# Fitting an antibody to a cupin domain

How does an antibody grip a surface where charged side chains, oily patches and exposed backbone lie side by side? Burying a polar group costs it its water, so the binder must offer something in return. Our target is a quercetin 2,3-dioxygenase C-terminal cupin domain-containing protein from Entomomonas.

Target sequence: MNHKQISIRGCILCIGNGVEDDTFTNPNKNVGEINHYIFPILGSGSVSNGQKSLLLEEGKLTDLTAFVGNEINYQVAKESEWVAFNSLLERTMNVQIITETPTNLYKNDLEETIFVALKGEVTINEKSLLPFKSGRLFKSNKATIILNENSILAAITFKE

Starting antibody Fv: VH: EVQLVESGGDLVKPGGSLKLSCAASRFTFSRSYTSWVRQTPDKRLEWVATISSKDGSTYYPDSVKGRFTISRDNAKNTLYLQMSSLRSEDTAMYYCARTNSFAELYWGQGTSVTVSS VL: DVVMTQTPLSLPVSLGDQASISCRSSQSVLSSGDMVVTHWYLQKPGQSPKVLMYKDEVDTSGVSDRFSGSGSGTDFTLKISRVEAEDLGVYFCSQESIIWITFGAGTKLELK

The predicted pose of the binder on its target:
């Protein structure tokens, strides 16, 4: 199975399509405690490290932080799509999944936000993000977020 | 707002030794990989050393390996670079940096080291 | 060792010009399980280098976005759509792991 890795600010995205069993080693083994999440964009499956298993549901973010530093075996349906978020920072990474255009402006007074489109096209303050393109919003700045049909956006922040 | 303040730069003769310090604040120093980066007079940037926050492992490019030692004191939130057998090509502005980057390869103001007869 | 080749080394411009800076890495990313990120830095005269942007990241804060980045694999480009006086200085590309960092030689953006 082929994994594609894409770097964004503070995070490595591991992007894949479901095939047979595969081994994925967390690439940040040398960083302290690292947040690790997985989001099935399409399809479902499971993840295991030989001792612990978690079920993956389409459209649901799953916390894999307890799997850090271990080989991770993914079992996902054929032709499924998924993304794993691997923090590059020794800070708590929070991921918010947005699937509908918000009615209010987005703002975060505590941290800057890294946006990444996971599916479809997302417009943030009139700037277009295509899948796996990222955008930066500085702390306390406001953003108008517009999702096209069947679009998915991740909003990523890091706490000290 | 990460803060890194380098000190200890000086004029030294070839073959000499010098110890640089970097006072770190406003982040969890004990959990951060930290590095030294230098800028030579021709404006080239070179990585010099990294120390792991996880197990204290140290890493160097061949140009300084065996002559430079990076270390840290978590109780004092301080990063060090011990330089020995200094050469004229070690003349540079030395920056400390937090290297587990989210655009947070955050550079201090630097400390100047001149190696000259 | 990863080598970053940056071109051009000097880029004379007039204010208002477009500018383009290229960077090529000698190796594709993530060859040994290390994660690698790519940054662009700007160093203005008398200052330390400052992070300008992560490779192709978009500034969504609603301020000027005259800078844009692109690239994949080993080839990366920074574009400036309309050069202003505050953009003058030395631009560096980098590839950075948690352990090592490698820099391009720099591109001096200067007035003709």
């Amino acid at each position: 199975m082929n994994h594609k890795q894409i770097s964004i600010r503070g995070c490595i995205l591991c992007i894949g399509n479901g095939v047979e069993d595969d081994t994925f080693t967390n690439p940040n083994k040398n960083v302290g405690e690292i947040n690790h999440y997985i989001f099935p964009i399409l399809g479902s499956g499971s993840v295991s490290n030989g001792q612990k298993s978690l079920l993956l549901e389409e459209g649901k973010l799953t916390d894999l932080t307890a799997f850090v530093g271990n080989e991770i075996n993914y079992q996902v349906a054929k032709e499924s799509e998924w993304v794993a978020f691997n923090s590059l920072l020794e800070r708590t990474m929070n991921v918010q999944i947005i699937t509908e255009t918000p009615t209010n402006l987005y703002k975060n007074d505590l941290e800057e936000t890294i946006f990444v489109a996971l599916k479809g096209e997302v417009t943030i303050n009139e700037k277009s993000l295509l899948p796996f393109k990222s955008g930066r919003l500085f702390k306390s700045n406001k953003a108008t977020i517009i999702l096209n049909e069947n679009s998915i956006l991740a909003a990523i922040t890091f706490k000290e | 707002e990460v803060q890194l303040v380098e000190s200890g730069g000086d004029l030294v003769k070839p073959g000499g030794s010098l110890k640089l310090s970097c006072a770190a604040s406003r982040f969890t120093f004990s959990r951060s990989y930290t590095s030294w980066v230098r800028q030579t007079p021709d404006k080239r940037l070179e990585w010099v050393a990294t120390i792991s926050s996880k197990d204290g492992s140290t890493y160097y490019p061949d140009s300084v390996k065996g002559r430079f030692t990076i270390s840290r004191d978590n109780a004092k939130n301080t990063l060090y670079l011990q330089m020995s057998s200094l050469r004229s090509e070690d003349t540079a502005m030395y920056y400390c940096a937090r290297t587990n980057s989210f655009a947070e390869l955050y550079w201090g103001q630097g400390t100047s080291v001149t190696v000259s007869s | 060792d990863v080598v970053m080749t940056q071109t051009p080394l000097s880029l004379p411009v007039s204010l208002g010009d477009q500018a383009s800076i290229s960077c090529r890495s000698s190796q594709s990313v993530l060859s040994s399980g290390d994660m690698v990120v790519t940054h662009w830095y700007l160093q203005k005269p008398g200052q330390s280098p400052k992070v300008l942007m992560y490779k192709d990241e978009v500034d969504t804060s609603g301020v000027s976005d005259r800078f844009s980045g692109s690239g994949s694999g080993t080839d990366f480009t920074l574009k400036i759509s309309r050069v202003e006086a505050e953009d003058l200085g030395v631009y560096f590309c980098s590839q950075e792991s948690i352990i090592w960092i490698t820099f391009g030689a720099g591109t001096k953006l200067e007035l003709k």

All structures and binding outcomes here are computed, not measured. Numbering runs sequentially along each chain, not by an antibody scheme. Each mutant is built on and compared with the best design so far, the reference.

## Phenylalanine in place of light-chain Met35 and Thr60

Light-chain Met35 touches a target patch including Ile12, Pro27 and Leu88, while Thr60 meets target Ile124, Asn125, Gly135 and Arg136. Should two phenylalanines strengthen or weaken binding?

They are predicted to strengthen it, and both are kept. Light-chain Phe35 touches less, but Phe60 preserves its backbone's hydrogen bonds and adds target Phe115, Lys127, Leu129 and Leu137. Filling this largely hydrophobic pocket probably helps, though the mutations' effects cannot be separated.

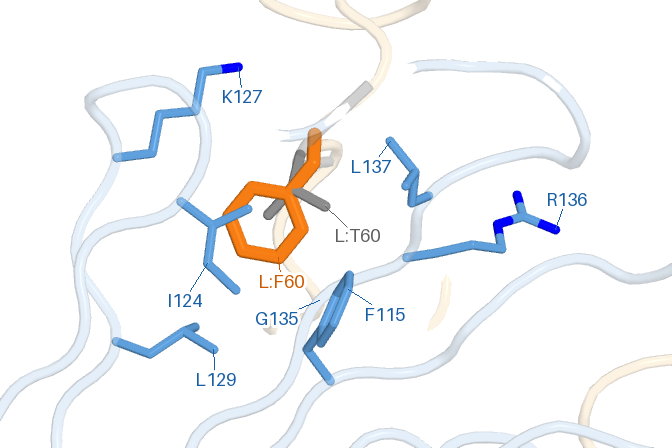
Phenylalanine (orange) replaces light-chain Thr60 (gray) among target residues (blue) including Phe115, Ile124 and Leu129. Only one of the repeated predictions is pictured each time, with dashes for its possible hydrogen bonds; the text counts only contacts that most of the models share.

## Aspartate in place of light-chain Val37

The valine only grazes target Ser7. Would aspartate bind less well?

No, it is predicted to bind better, and it joins the reference. It hydrogen-bonds to target Ser7, suggesting that a polar partner suits this spot.

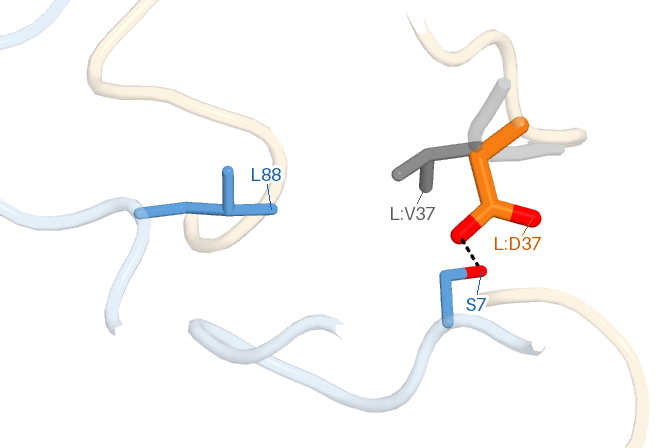
Aspartate replaces light-chain Val37 near target Ser7 and Leu88.

## Leucine in place of heavy-chain Ser101 and light-chain Glu57

The serine brushes target Leu89, and the glutamate forms a salt bridge with target Arg9. How do leucines alter the interaction?

The modelled interaction is diminished. Both leucines pack against those same partners, but this apparently cannot repay the lost salt bridge and nearby hydrogen bonds.

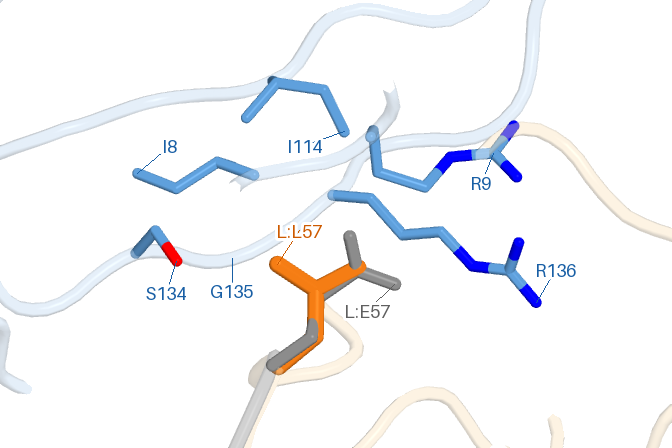
Leucine replaces light-chain Glu57 near target Arg9, Ser134 and Arg136.

## Glutamine in place of light-chain Phe35, glutamate in place of light-chain Tyr54

The phenylalanine now rests against target Ser7 and Ile12; the tyrosine contacts target Ser7, Ile8 and Arg9. Can we make this mutant without losing binding?

Yes, predicted binding holds steady, though the reference stays. Glutamine keeps the same neighbours, while glutamate trades hydrogen bonds for a salt bridge to target Arg9, perhaps an even exchange.

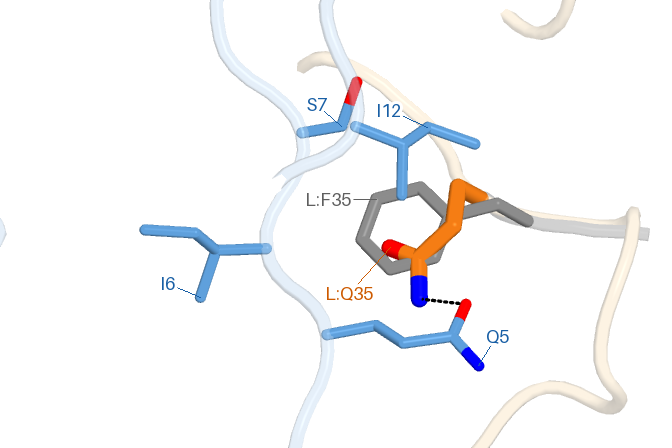
Glutamine replaces light-chain Phe35 near target Ser7 and Ile12.

## Lysine in place of heavy-chain Arg31, leucine in place of heavy-chain Phe102

The arginine scarcely reaches target Glu90 and Glu160, and the phenylalanine leans on target Leu88. How does this mutant stack up?

It comes out ahead in predicted binding and becomes the reference. Lysine remains peripheral. Leucine lies against target Glu112 and hydrogen-bonds through its backbone to Arg9, while heavy-chain Ser101 gains target Arg91 and Glu160. The loop seems to sit better, though neither mutation is tested alone.

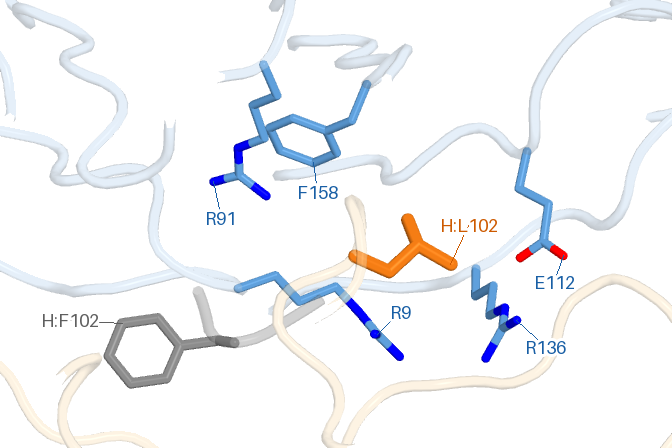
Leucine replaces heavy-chain Phe102 near target Arg9 and Glu112, with the old binder overlaid on the new pose.

## Isoleucine in place of heavy-chain Phe27, tyrosine in place of light-chain Phe35

Heavy-chain Phe27 skims target Glu160; light-chain Phe35 covers target Gln5, Ile12, Pro27 and Leu88. Should binding strengthen or weaken?

It is predicted to weaken. Isoleucine makes no lasting contact, and tyrosine exchanges target Gln5 and Pro27 for Asn28. The cost may be indirect, since heavy-chain Arg98 loses its salt bridge to target Glu160 and heavy-chain Ser101 loses both partners.

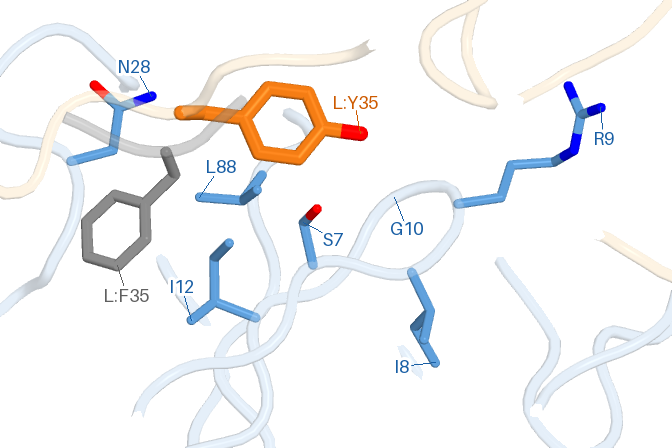
Tyrosine replaces light-chain Phe35 near target Ile12, Asn28 and Leu88.

## Phenylalanine in place of heavy-chain Leu102, serine in place of light-chain Glu57

Both old residues hold target Arg9, by a backbone hydrogen bond and a salt bridge respectively. Would this mutant bind less well?

Yes, far less well, by prediction. The ring packs against target Arg9, Glu112, Ile114 and Phe158, and serine bonds to the target's Ser134 backbone. Yet both polar links to Arg9 vanish and like charges approach elsewhere, plausibly outweighing those gains.

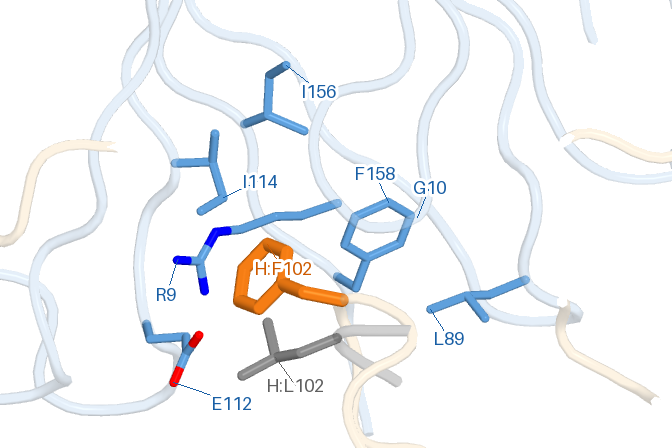
Phenylalanine replaces heavy-chain Leu102 near target Arg9, Glu112, Ile114 and Phe158.

## Tyrosine in place of heavy-chain Thr99, glutamate in place of light-chain Asp37

The threonine touches target Leu89; the aspartate hydrogen-bonds to target Ser7 and Gly10. What happens to the interaction?

The computed interaction is essentially unaltered, so the reference stands. Glutamate keeps both bonds and adds the target's Arg9 backbone, while tyrosine hardly meets Leu89. Either acid seems acceptable.

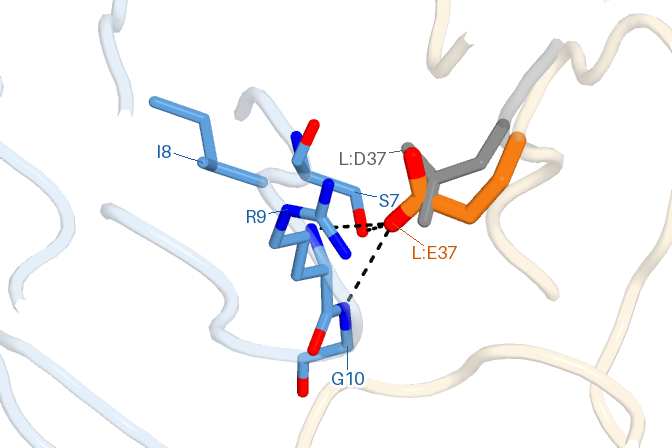
Glutamate replaces light-chain Asp37 near target Ser7, Arg9 and Gly10.

## Phenylalanine in place of heavy-chain Tyr33, leucine in place of light-chain Phe60

The tyrosine lightly touches target Asn30 and Leu89, and light-chain Phe60 fills its pocket. Can we make these mutations without sacrificing binding?

No, binding is expected to drop. The new phenylalanine only grazes target Asn30. Leucine keeps the backbone bonds but trades target Leu129 for Leu137, possibly fitting less snugly.

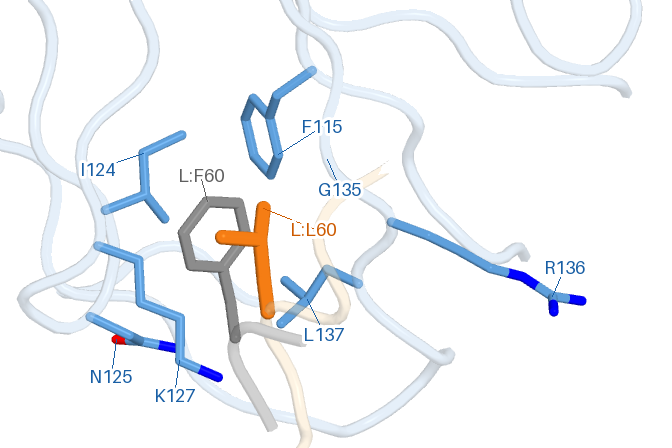
Leucine replaces light-chain Phe60 near target Phe115, Ile124 and Leu137.

## Glutamate in place of heavy-chain Lys54, aspartate in place of light-chain Tyr54

The lysine rests on target Asn30, and the tyrosine lies along target Ser7 to Arg9. Where does this mutant stand against the reference?

Behind it, in predicted binding. Glutamate shifts to target Val31, while aspartate retains only target Arg9. Unlike the earlier glutamate at light-chain 54, it gains no salt bridge, which may leave tyrosine's loss uncompensated.

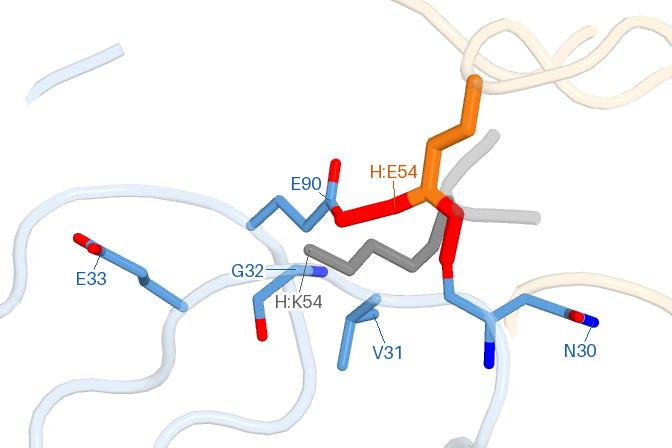
Glutamate replaces heavy-chain Lys54 near target Asn30, Val31 and Glu33.

## Methionine in place of heavy-chain Asn100, valine in place of heavy-chain Ser101

The asparagine brushes target Leu89 and Glu160. The serine touches target Glu160 and bonds through its backbone to Arg91. Do we expect stronger or weaker binding?

The prediction is weaker. Both replacements merely skim target Leu89, and the loop loses its backbone bonds to target Arg9 and Arg91, suggesting it has shifted.

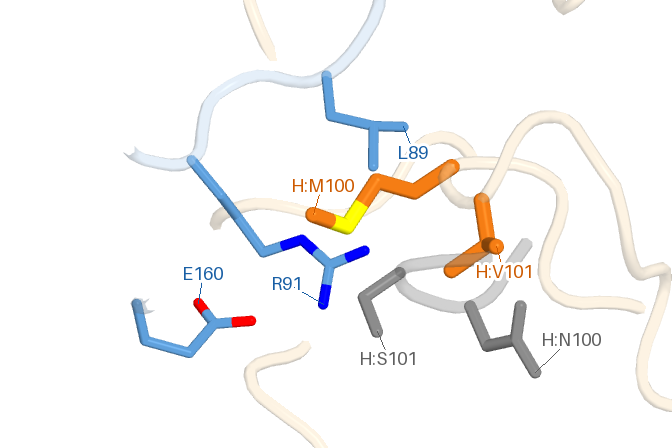
Methionine and valine replace heavy-chain Asn100 and Ser101 near target Leu89, Arg91 and Glu160, with the old binder overlaid on the new pose.

## Leucine in place of heavy-chain Ala103

The alanine sits against target Arg9. Would leucine bind less well?

Yes, predicted binding falls. Leucine still touches Arg9, but heavy-chain Arg98 and Ser101 lose their partners. The extra bulk probably displaces the loop.

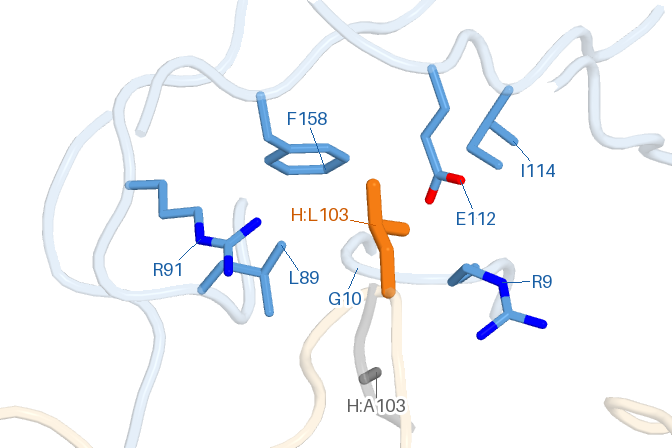
Leucine replaces heavy-chain Ala103 near target Arg9, Arg91 and Glu112.

## Glutamine in place of heavy-chain Lys31, serine in place of light-chain Glu57

The lysine hardly reaches target Glu90; the glutamate pairs with target Arg9. How does the interaction change?

It is greatly diminished in the model. Neither replacement makes firm contact, and like charges again draw close. Every mutant lacking light-chain Glu57 fares worse, implicating its salt bridge, although each carries a second mutation.

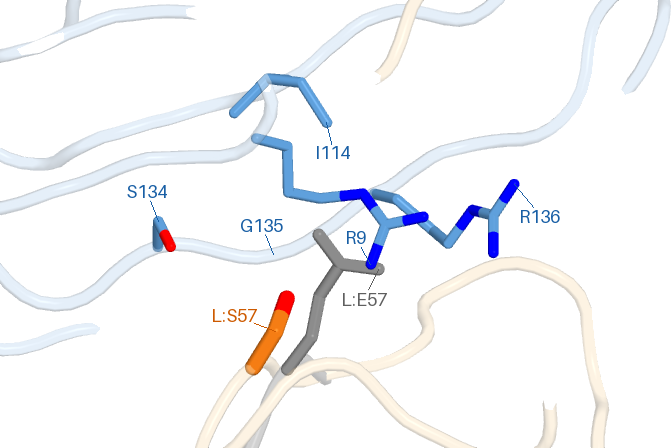
Serine replaces light-chain Glu57 near target Arg9, Ser134 and Arg136.

## Leucine in place of light-chain Phe60

The ring contacts the target pocket around Phe115, Ile124 and Leu129. Can we make this mutation alone without losing binding?

No, predicted binding drops. Leucine again exchanges target Leu129 for Leu137, and heavy-chain Arg98 and Ser101 lose contacts. This isolates a preference for phenylalanine, whose broad ring likely fills the pocket better.

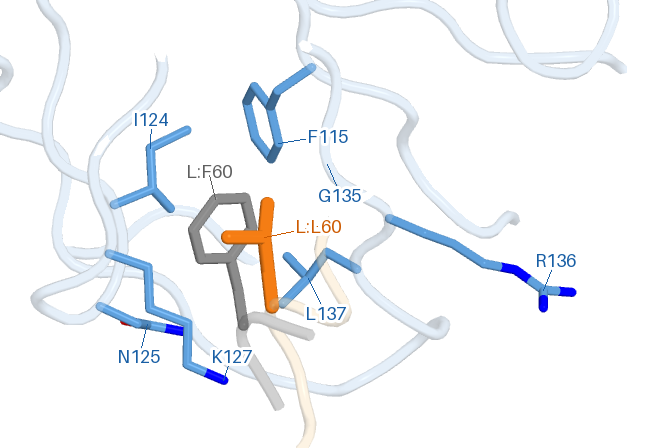
Leucine replaces light-chain Phe60 beside target Phe115, Ile124 and Lys127.

## What does this target want?

The best design carries light-chain Phe35, Asp37 and Phe60 with heavy-chain Lys31 and Leu102. Its interface is confidently modelled, and its predicted binding is far better than the starting antibody's.

Final sequence: VH: EVQLVESGGDLVKPGGSLKLSCAASRFTFSKSYTSWVRQTPDKRLEWVATISSKDGSTYYPDSVKGRFTISRDNAKNTLYLQMSSLRSEDTAMYYCARTNSLAELYWGQGTSVTVSS VL: DVVMTQTPLSLPVSLGDQASISCRSSQSVLSSGDFVDTHWYLQKPGQSPKVLMYKDEVDFSGVSDRFSGSGSGTDFTLKISRVEAEDLGVYFCSQESIIWITFGAGTKLELK

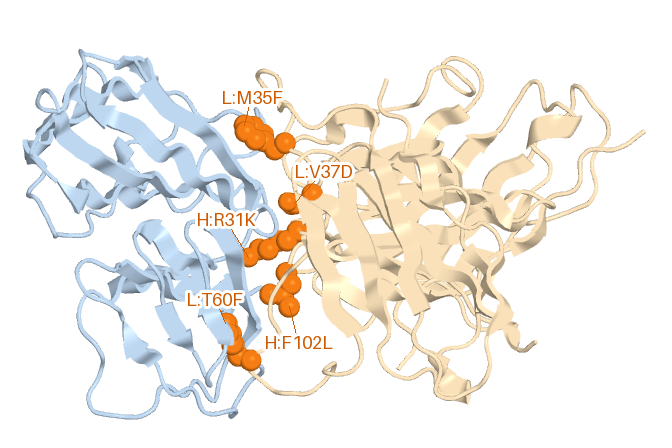
The final complex shows the target in pale blue, the binder in pale orange and mutated side chains as orange spheres.

In the light chain, the predictions favor an aromatic ring at 60, with positions 58 and 60 pairing backbone to backbone with the target. They favor glutamate at 57 for target Arg9, and an acid at 37 for target Ser7 and Gly10. Preferences at light-chain 35 and 54 are less settled.

In the heavy chain, they favor small residues, Ser101 and Ala103, flanking Leu102, with Arg98 paired to target Glu160. They argue against enlarging this loop's side chains, shrinking light-chain Phe60 to leucine, or trading polar links to target Arg9 for hydrophobic contact.